Nanobody design against the YmdB family metallophosphoesterase of Mycoplasmopsis felis

The nanobody covered a mixed surface on the Mycoplasmopsis felis YmdB family metallophosphoesterase, made up of one face of a helix, a patch of β-strands and the polar loops between them. CDR3 lay against the helix, CDR2 ran along the strands, and framework residues met one of the loops. All structures and binding effects described here were computed, and none was measured.

Target sequence: MELKILFIGDIFGLPGIVTIEKHLQRIVKKHNIDFVIAQGENITGRKGLNELDYIRLTKAGINCFTMGNHVWANEDIYNFIHNSNVIRPLNIMSIYPGLGSKIFEIKNFRLRVSSLLGQTFNELLEPWKQTTSRFIYWCIWWN

Starting nanobody: QVQLQESGGGLVQPGGSLRLSCAASGTTISDSYFGWYRQAPGKERELVASINRKGIKSYAESVEGRFTISRDNVKNTLYLQMNSLKPEDTAMYYCRDIYNQSWGQGTQVTVSS

Here is the predicted structure of the unmutated complex.
């Protein structure tokens, strides 16, 4: 038994949203995709993510969103990050809201999705935070 | 029009169990994305568990291993089985149809000795 995961590297503004709505379900069916992860930090206004766009893309078939350095760029994120499958970087200072890692149950698999900032975004990082896990699939974002 | 009615809350001792139910009308649970949310006094409402059309489930870290989301497609009812309850689980619990952005009225869970 296998688990097929689609990662969408970036969805950029309204044109990106429309493209996903138009094509994602066909791709999921053609390749028997079980779980769709998207980098969501540049969606709303090409910087950040708001709740309306989050729900819209979830309806289109995206199961969770990893975020990078633009996670806080749209202030609406504070209103819904606790209500969502948005995964902000795990290796940032603990005062920031939301979760850096979440577990999903898919078929008979457990999938951990985590987000990490690269070292070039040091102002958000806690020093030397590291995550390891068994049965984890993680996504790392730069920009 | 989507209508969601929660039930099954109550007062329970630490370590106890409760099963919450959410009866839905105007929506089909297996065709949508549903979640259980909770709001403790003075805190923001948070997602506790979710289940989508494909049966993909997610859980908040604080309840993982203790709570189980499920659904009965014949009864069109969403469930939250809550085991090993702690005082920190005390909150108003809400059912939500996430796609349709519809909320139930909530059911109170109180964990106290």

Residues are numbered sequentially along each chain, not by an antibody scheme. Every change is in the binder, and each mutant was built on and compared with the baseline, meaning the best design up to that point.

Mutant 1. The I98P variant was predicted to bind less tightly than the baseline. Binder I98, in CDR3, had only grazed I55 on the target helix, yet with proline the complex could not be modelled with confidence. Proline restricts the backbone and removes its amide hydrogen, so it may have distorted a loop that carried several other contacts.

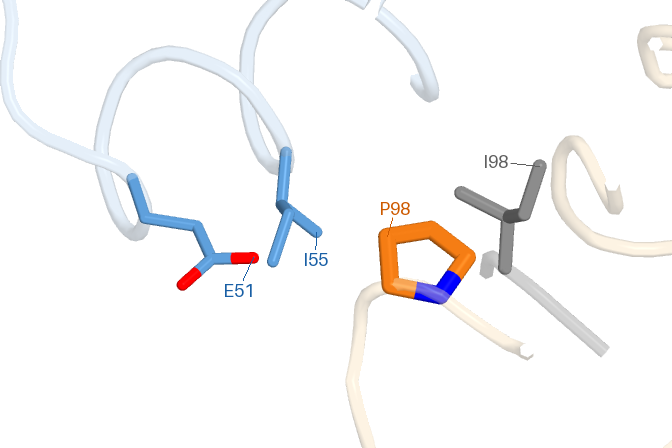
The I98P change near target E51 and I55, with the old side chain in gray, the new one in orange and target residues in blue. Each close-up shows one of several predicted models, with close polar atoms joined by dashes; a bond that most other predictions lack is treated as absent in the text.

Mutant 2. With G55H and I56N together in CDR2, predicted affinity fell. Binder G55 had lain just within reach of target E105, while I56 had packed against target F35, F104 and I106. No reliable pose emerged. A polar asparagine would suit that hydrophobic patch poorly, and histidine might crowd the space left by glycine, but the two effects could not be separated.

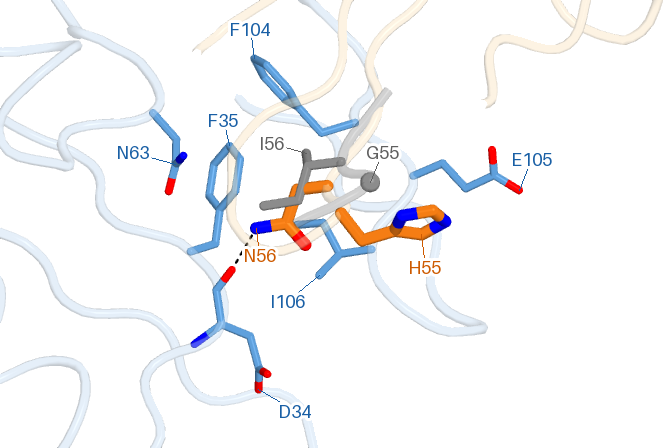
G55H and I56N with target D34, F35, N63, F104, E105 and I106.

Mutant 3. I56L alone compromised the computed affinity, and the model again failed to settle on a binding mode. Leucine is as large and as hydrophobic as isoleucine but branches farther from the backbone. The patch formed by target F35, F104 and I106 therefore seemed to select for shape as well as nonpolar character.

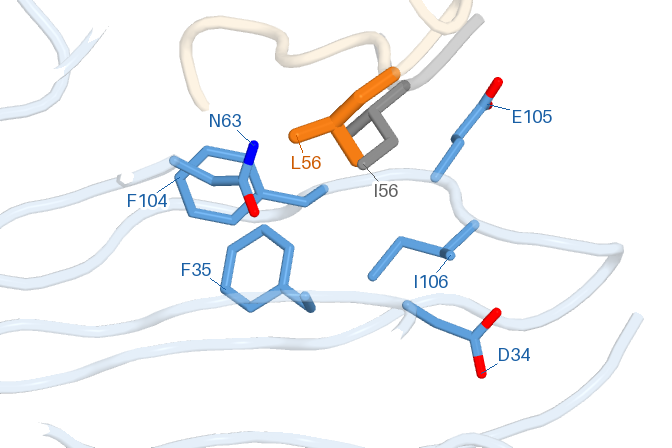
I56L with target D34, F35, N63, F104, E105 and I106.

Mutant 4. Carrying S58Q, the nanobody was predicted to be a stronger binder, and it became the baseline. The CDR2 serine had hydrogen-bonded to target N85 and packed against target F104; glutamine kept only the packing. Framework L47 also lost its backbone hydrogen bond with target H82 and its packing against N83 and S84. These losses left the gain unexplained.

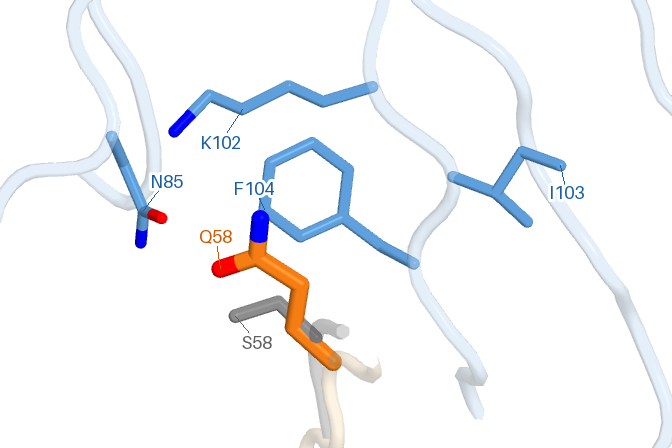
S58Q beside target N85, K102, I103 and F104.

Mutant 5. R96V appeared to impair binding severely in the model. The CDR3 arginine had formed a salt bridge with E51 on the target helix, and the mutant had no dependable pose. Valine has neither the charge nor the reach to pair with that glutamate, which suggested that the bridge helped anchor the binder.

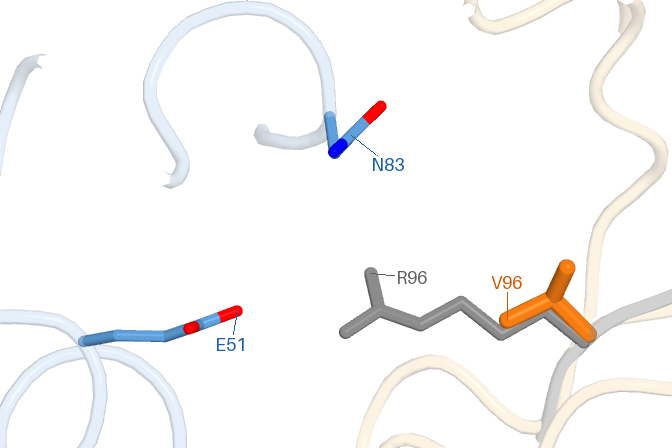
R96V laid onto the baseline's pose, with target E51 and N83.

Mutant 6. The Y99W variant was expected to bind more tightly and was carried forward. In CDR3, the tyrosine had rested against target T58 and K59. Tryptophan kept both contacts and added a hydrogen bond to T58, although binder R53 lost one to the backbone of target K59. The broader indole ring, with its NH donor, plausibly suited a helix face offering both aliphatic surface and a hydroxyl.

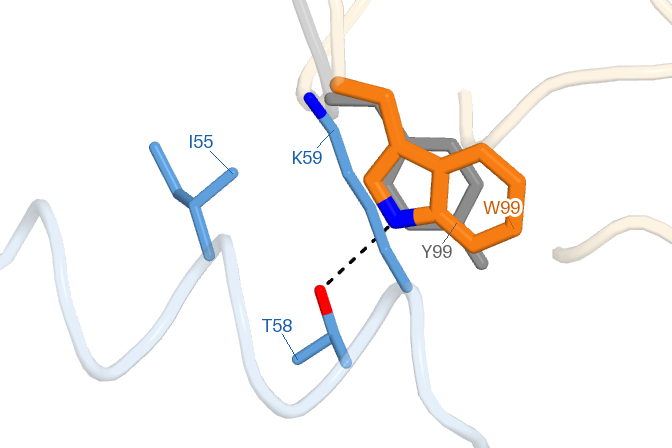
Y99W against target I55, T58 and K59.

Mutant 7. For K57W, predicted affinity dropped sharply. Binder K57 had joined CDR2 to a target strand through a backbone-to-backbone hydrogen bond with E105, and the mutant could not be placed with confidence. Tryptophan could in principle make the same bond, so the cause may have been its bulk or the loss of a positive charge near the glutamate.

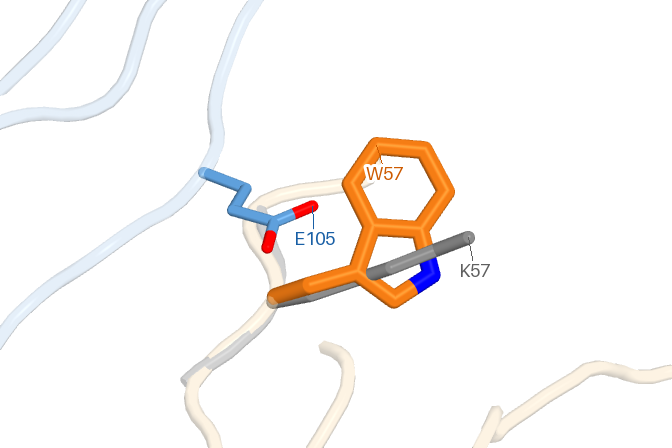
K57W beside target E105.

Mutant 8. N52S left the computed affinity essentially unaltered, and the baseline stayed. The CDR2 asparagine had only brushed target N63, and the shorter serine made no lasting contact with the target. So marginal an interaction had probably contributed little.

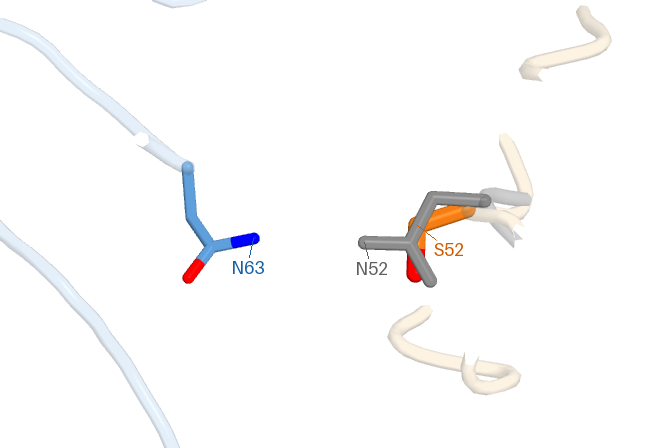
N52S near target N63.

Mutant 9. With Y33L, the nanobody was modelled as a weaker binder. The CDR1 tyrosine had hydrogen-bonded to target N85, whereas leucine merely skimmed target T58. Elsewhere, binder K57, Q58 and E64 gained packing against target E105, N85 and I103 respectively, and binder Y59 lost its packing against E105. With so many shifts, the decline could not be pinned on the missing hydrogen bond.

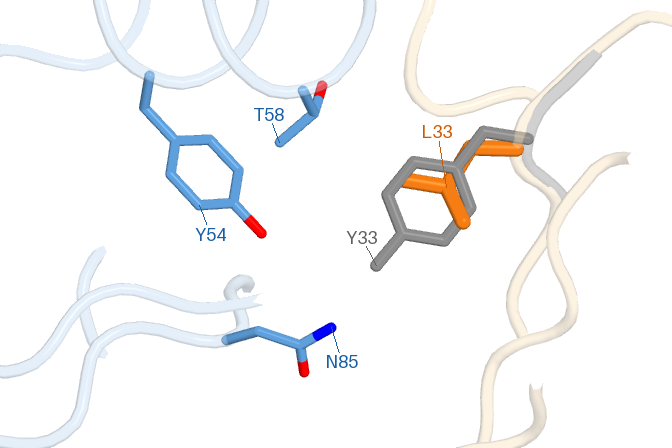
Y33L with target Y54, T58 and N85.

Mutant 10. Q58S and I98L together appeared to enhance binding in the model, and both entered the baseline. The restored serine regained its hydrogen bond to target N85 and still packed against F104. Leucine packed against target I55, which isoleucine had hardly reached. Binder E44 and E64 also gained packing against target H82 and I103 respectively, and binder Y59 formed a backbone hydrogen bond with I103. Closer hydrophobic contact with the helix was a plausible contributor, but neither change was isolated here.

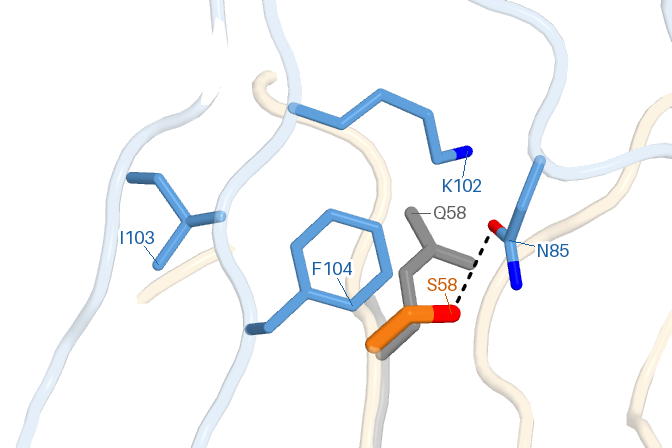
Q58S beside target N85, K102, I103 and F104.

Mutant 11. The R96H variant was predicted to bind far less tightly. The salt bridge to target E51 gave way to an uncertain pose, as it had with valine. Histidine is shorter than arginine and mostly uncharged at neutral pH, so both results pointed to a need for a long, positive side chain.

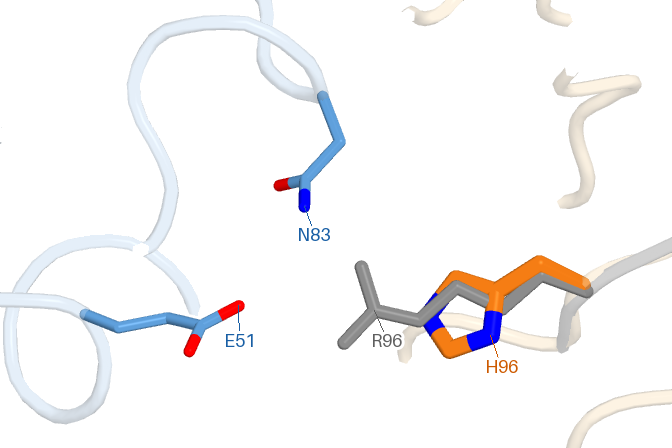
R96H laid onto the baseline's pose, with target E51 and N83.

Mutant 12. For Y33L, now made on the newer baseline, predicted affinity stayed about level, and the change was not kept. The hydrogen bond to target N85 was lost again, but this time leucine packed against target T58. That packing may have compensated, and the contrast with mutant 9 suggested that the cost depended on the surrounding interface.

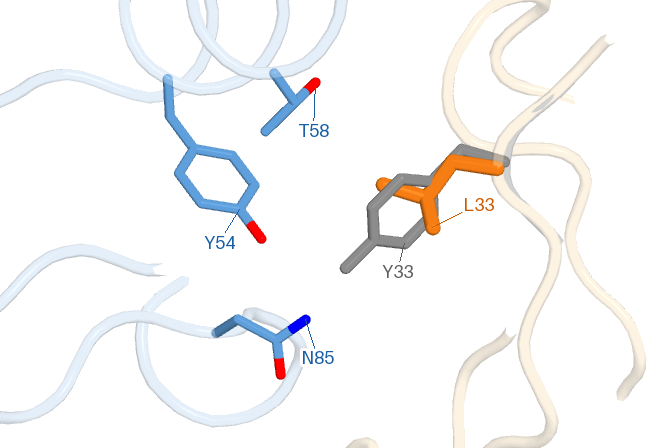
Y33L with target Y54, T58 and N85.

Mutant 13. S50E and Y59V, both in CDR2, together compromised the modelled affinity. Glutamate made a hydrogen bond to target N85, which S50 had scarcely contacted, but binder S58 lost its own bond to that residue. Valine only grazed target I103, without the backbone hydrogen bond that Y59 had made. Binder E44 and L47 also lost packing against target H82 and S84 respectively. One new polar contact apparently did not offset looser strand and loop contacts, though either change could have been responsible.

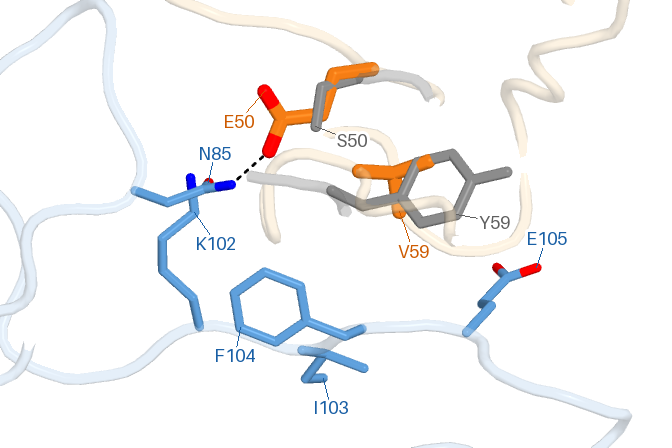
S50E and Y59V with target N85, K102, I103, F104 and E105.

Mutant 14. Carrying K57Q and S58W, the nanobody was expected to be a much weaker binder. K57 had packed against target E105 and bonded to its backbone, and S58 had engaged target N85 and F104. The mutant gave no trustworthy pose. Lysine's charge was lost, as in mutant 7, and tryptophan may have been too large where serine and glutamine had fitted; their shares were unresolved.

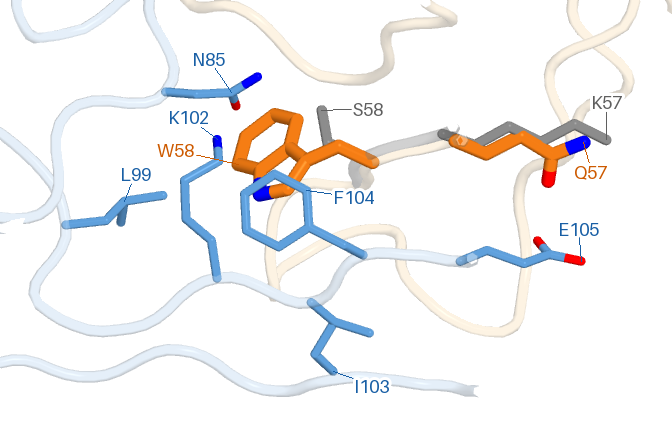
K57Q and S58W laid onto the baseline's pose, with target N85, L99, K102, I103, F104 and E105.

Mutant 15. S50H with L98I appeared to impair binding greatly in the model. Histidine packed against target S84, where serine had lain loosely near N85, and isoleucine drew back to a glancing contact with target I55. Binder L47 lost its backbone bond with target H82 and its packing against S84, and binder E44 lost its packing against H82. New hydrogen bonds from binder L47 to target N83 and from binder K54 to target I33, plus packing of binder I56 against target F104, did not compensate. Histidine may have displaced the framework from the loop, but the reversion at 98 could also have contributed.

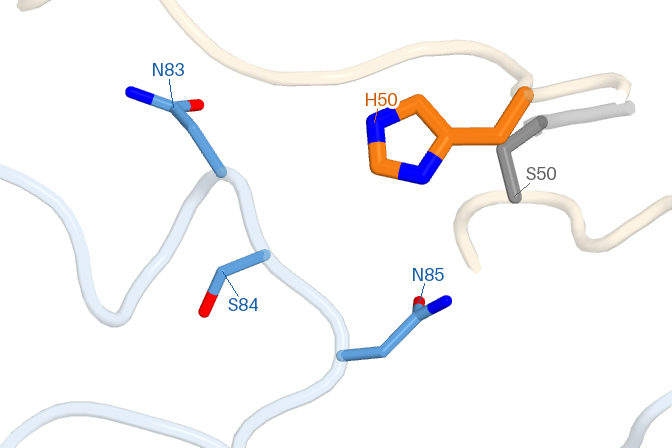
S50H beside target N83, S84 and N85.

Mutant 16. The variant with R53P and K54R in CDR2 was predicted to bind more tightly, and both changes were kept. Binder R53 had been only loosely near target Q25, and proline made no persistent contact. Binder K54 had brushed target V28 and I33, whereas arginine hydrogen-bonded to the I33 backbone. The guanidinium group offers several donors for a carbonyl, and proline may have stiffened the loop, but neither was tested alone.

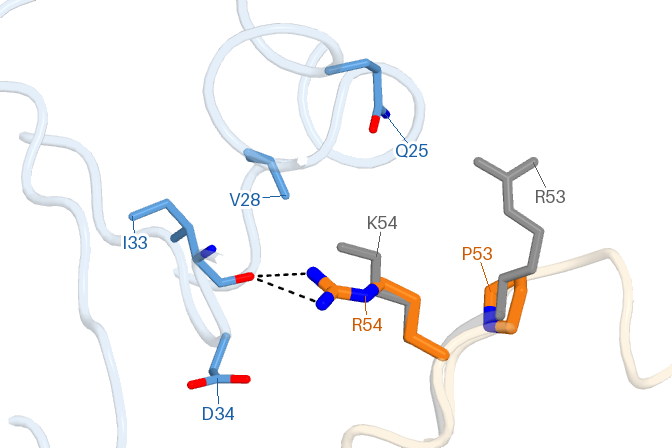
R53P and K54R with target Q25, V28, I33 and D34.

Mutant 17. For Y33F, predicted affinity was roughly unchanged, and tyrosine was retained. Removing the hydroxyl reduced the hydrogen bond with target N85 to a faint contact. Together with mutant 12, this suggested that the bond was dispensable in these later designs.

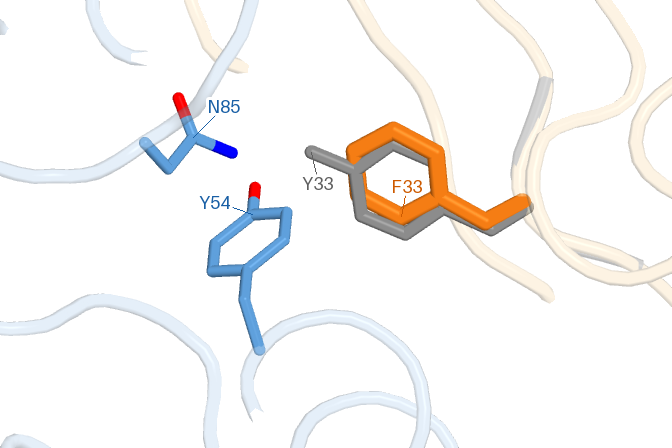
Y33F with target Y54 and N85.

Mutant 18. Y59I improved the computed affinity and was adopted. Isoleucine kept the backbone hydrogen bond with target I103 and added packing against that residue, as did binder E61. Binder K57 lost its packing against target E105, and S58 its bond to target N85. A β-branched hydrophobic side chain suits strand pairing beside another isoleucine. Valine, in mutant 13, may have been too short, though S50E confounded that comparison.

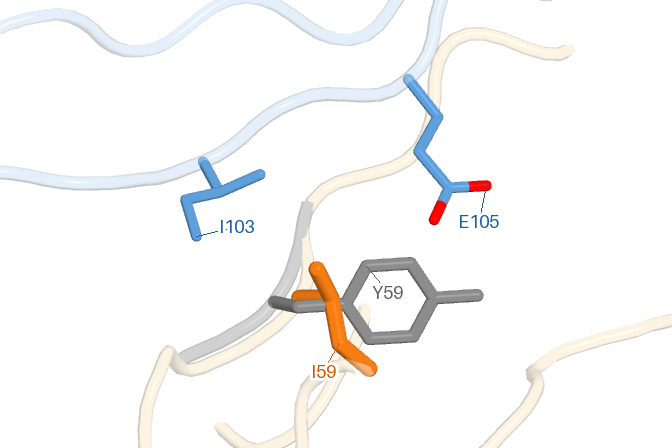
Y59I beside target I103 and E105.

Mutant 18 was the best design overall, with a confidently modelled interface and far better predicted binding than the starting nanobody. It differed from the start by R53P, K54R, Y59I, I98L and Y99W.

Final nanobody: QVQLQESGGGLVQPGGSLRLSCAASGTTISDSYFGWYRQAPGKERELVASINPRGIKSIAESVEGRFTISRDNVKNTLYLQMNSLKPEDTAMYYCRDLWNQSWGQGTQVTVSS

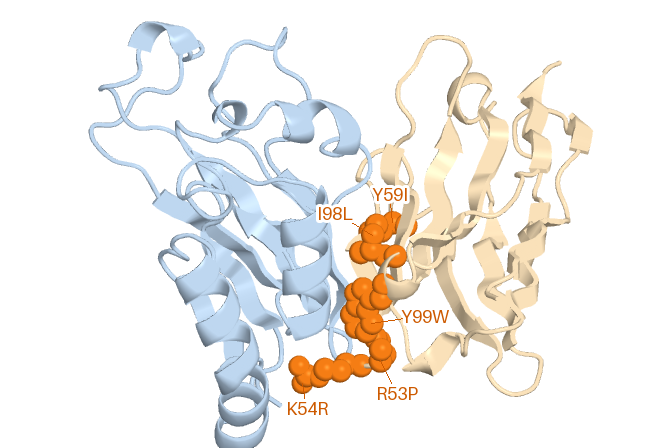
The whole final complex, with the target in pale blue, the binder in pale orange and the side chains that differ from the start as orange spheres.

On the target helix, the predictions favored a long, positive side chain at binder position 96 to pair with E51 and a large aromatic donor at 99 against T58 and K59. Leucine at 98, packing against target I55, was also favored, though only ever tested alongside another change.

Along the target strands, they favored backbone hydrogen bonds from binder 57 and 59 to E105 and I103, with lysine at 57 and isoleucine at 59. Binder 56 called for isoleucine against target F35 and I106. Arginine at binder 54, introduced with proline at 53, reached the target I33 backbone. In the final model, framework E61 and E64 formed salt bridges with target R112 and R110, and framework Y37, E44 and L47 covered the target loop from H82 to S84, but none of these binder positions was varied.

Binder 52 tolerated serine, 58 accepted serine or glutamine, and 33 accepted phenylalanine and, in one background, leucine. The predictions argued against replacing R96, I56 or K57 and against proline at 98. Less certainly, since these came only in pairs, they also argued against histidine at 55, tryptophan at 58, valine at 59 and larger side chains at 50.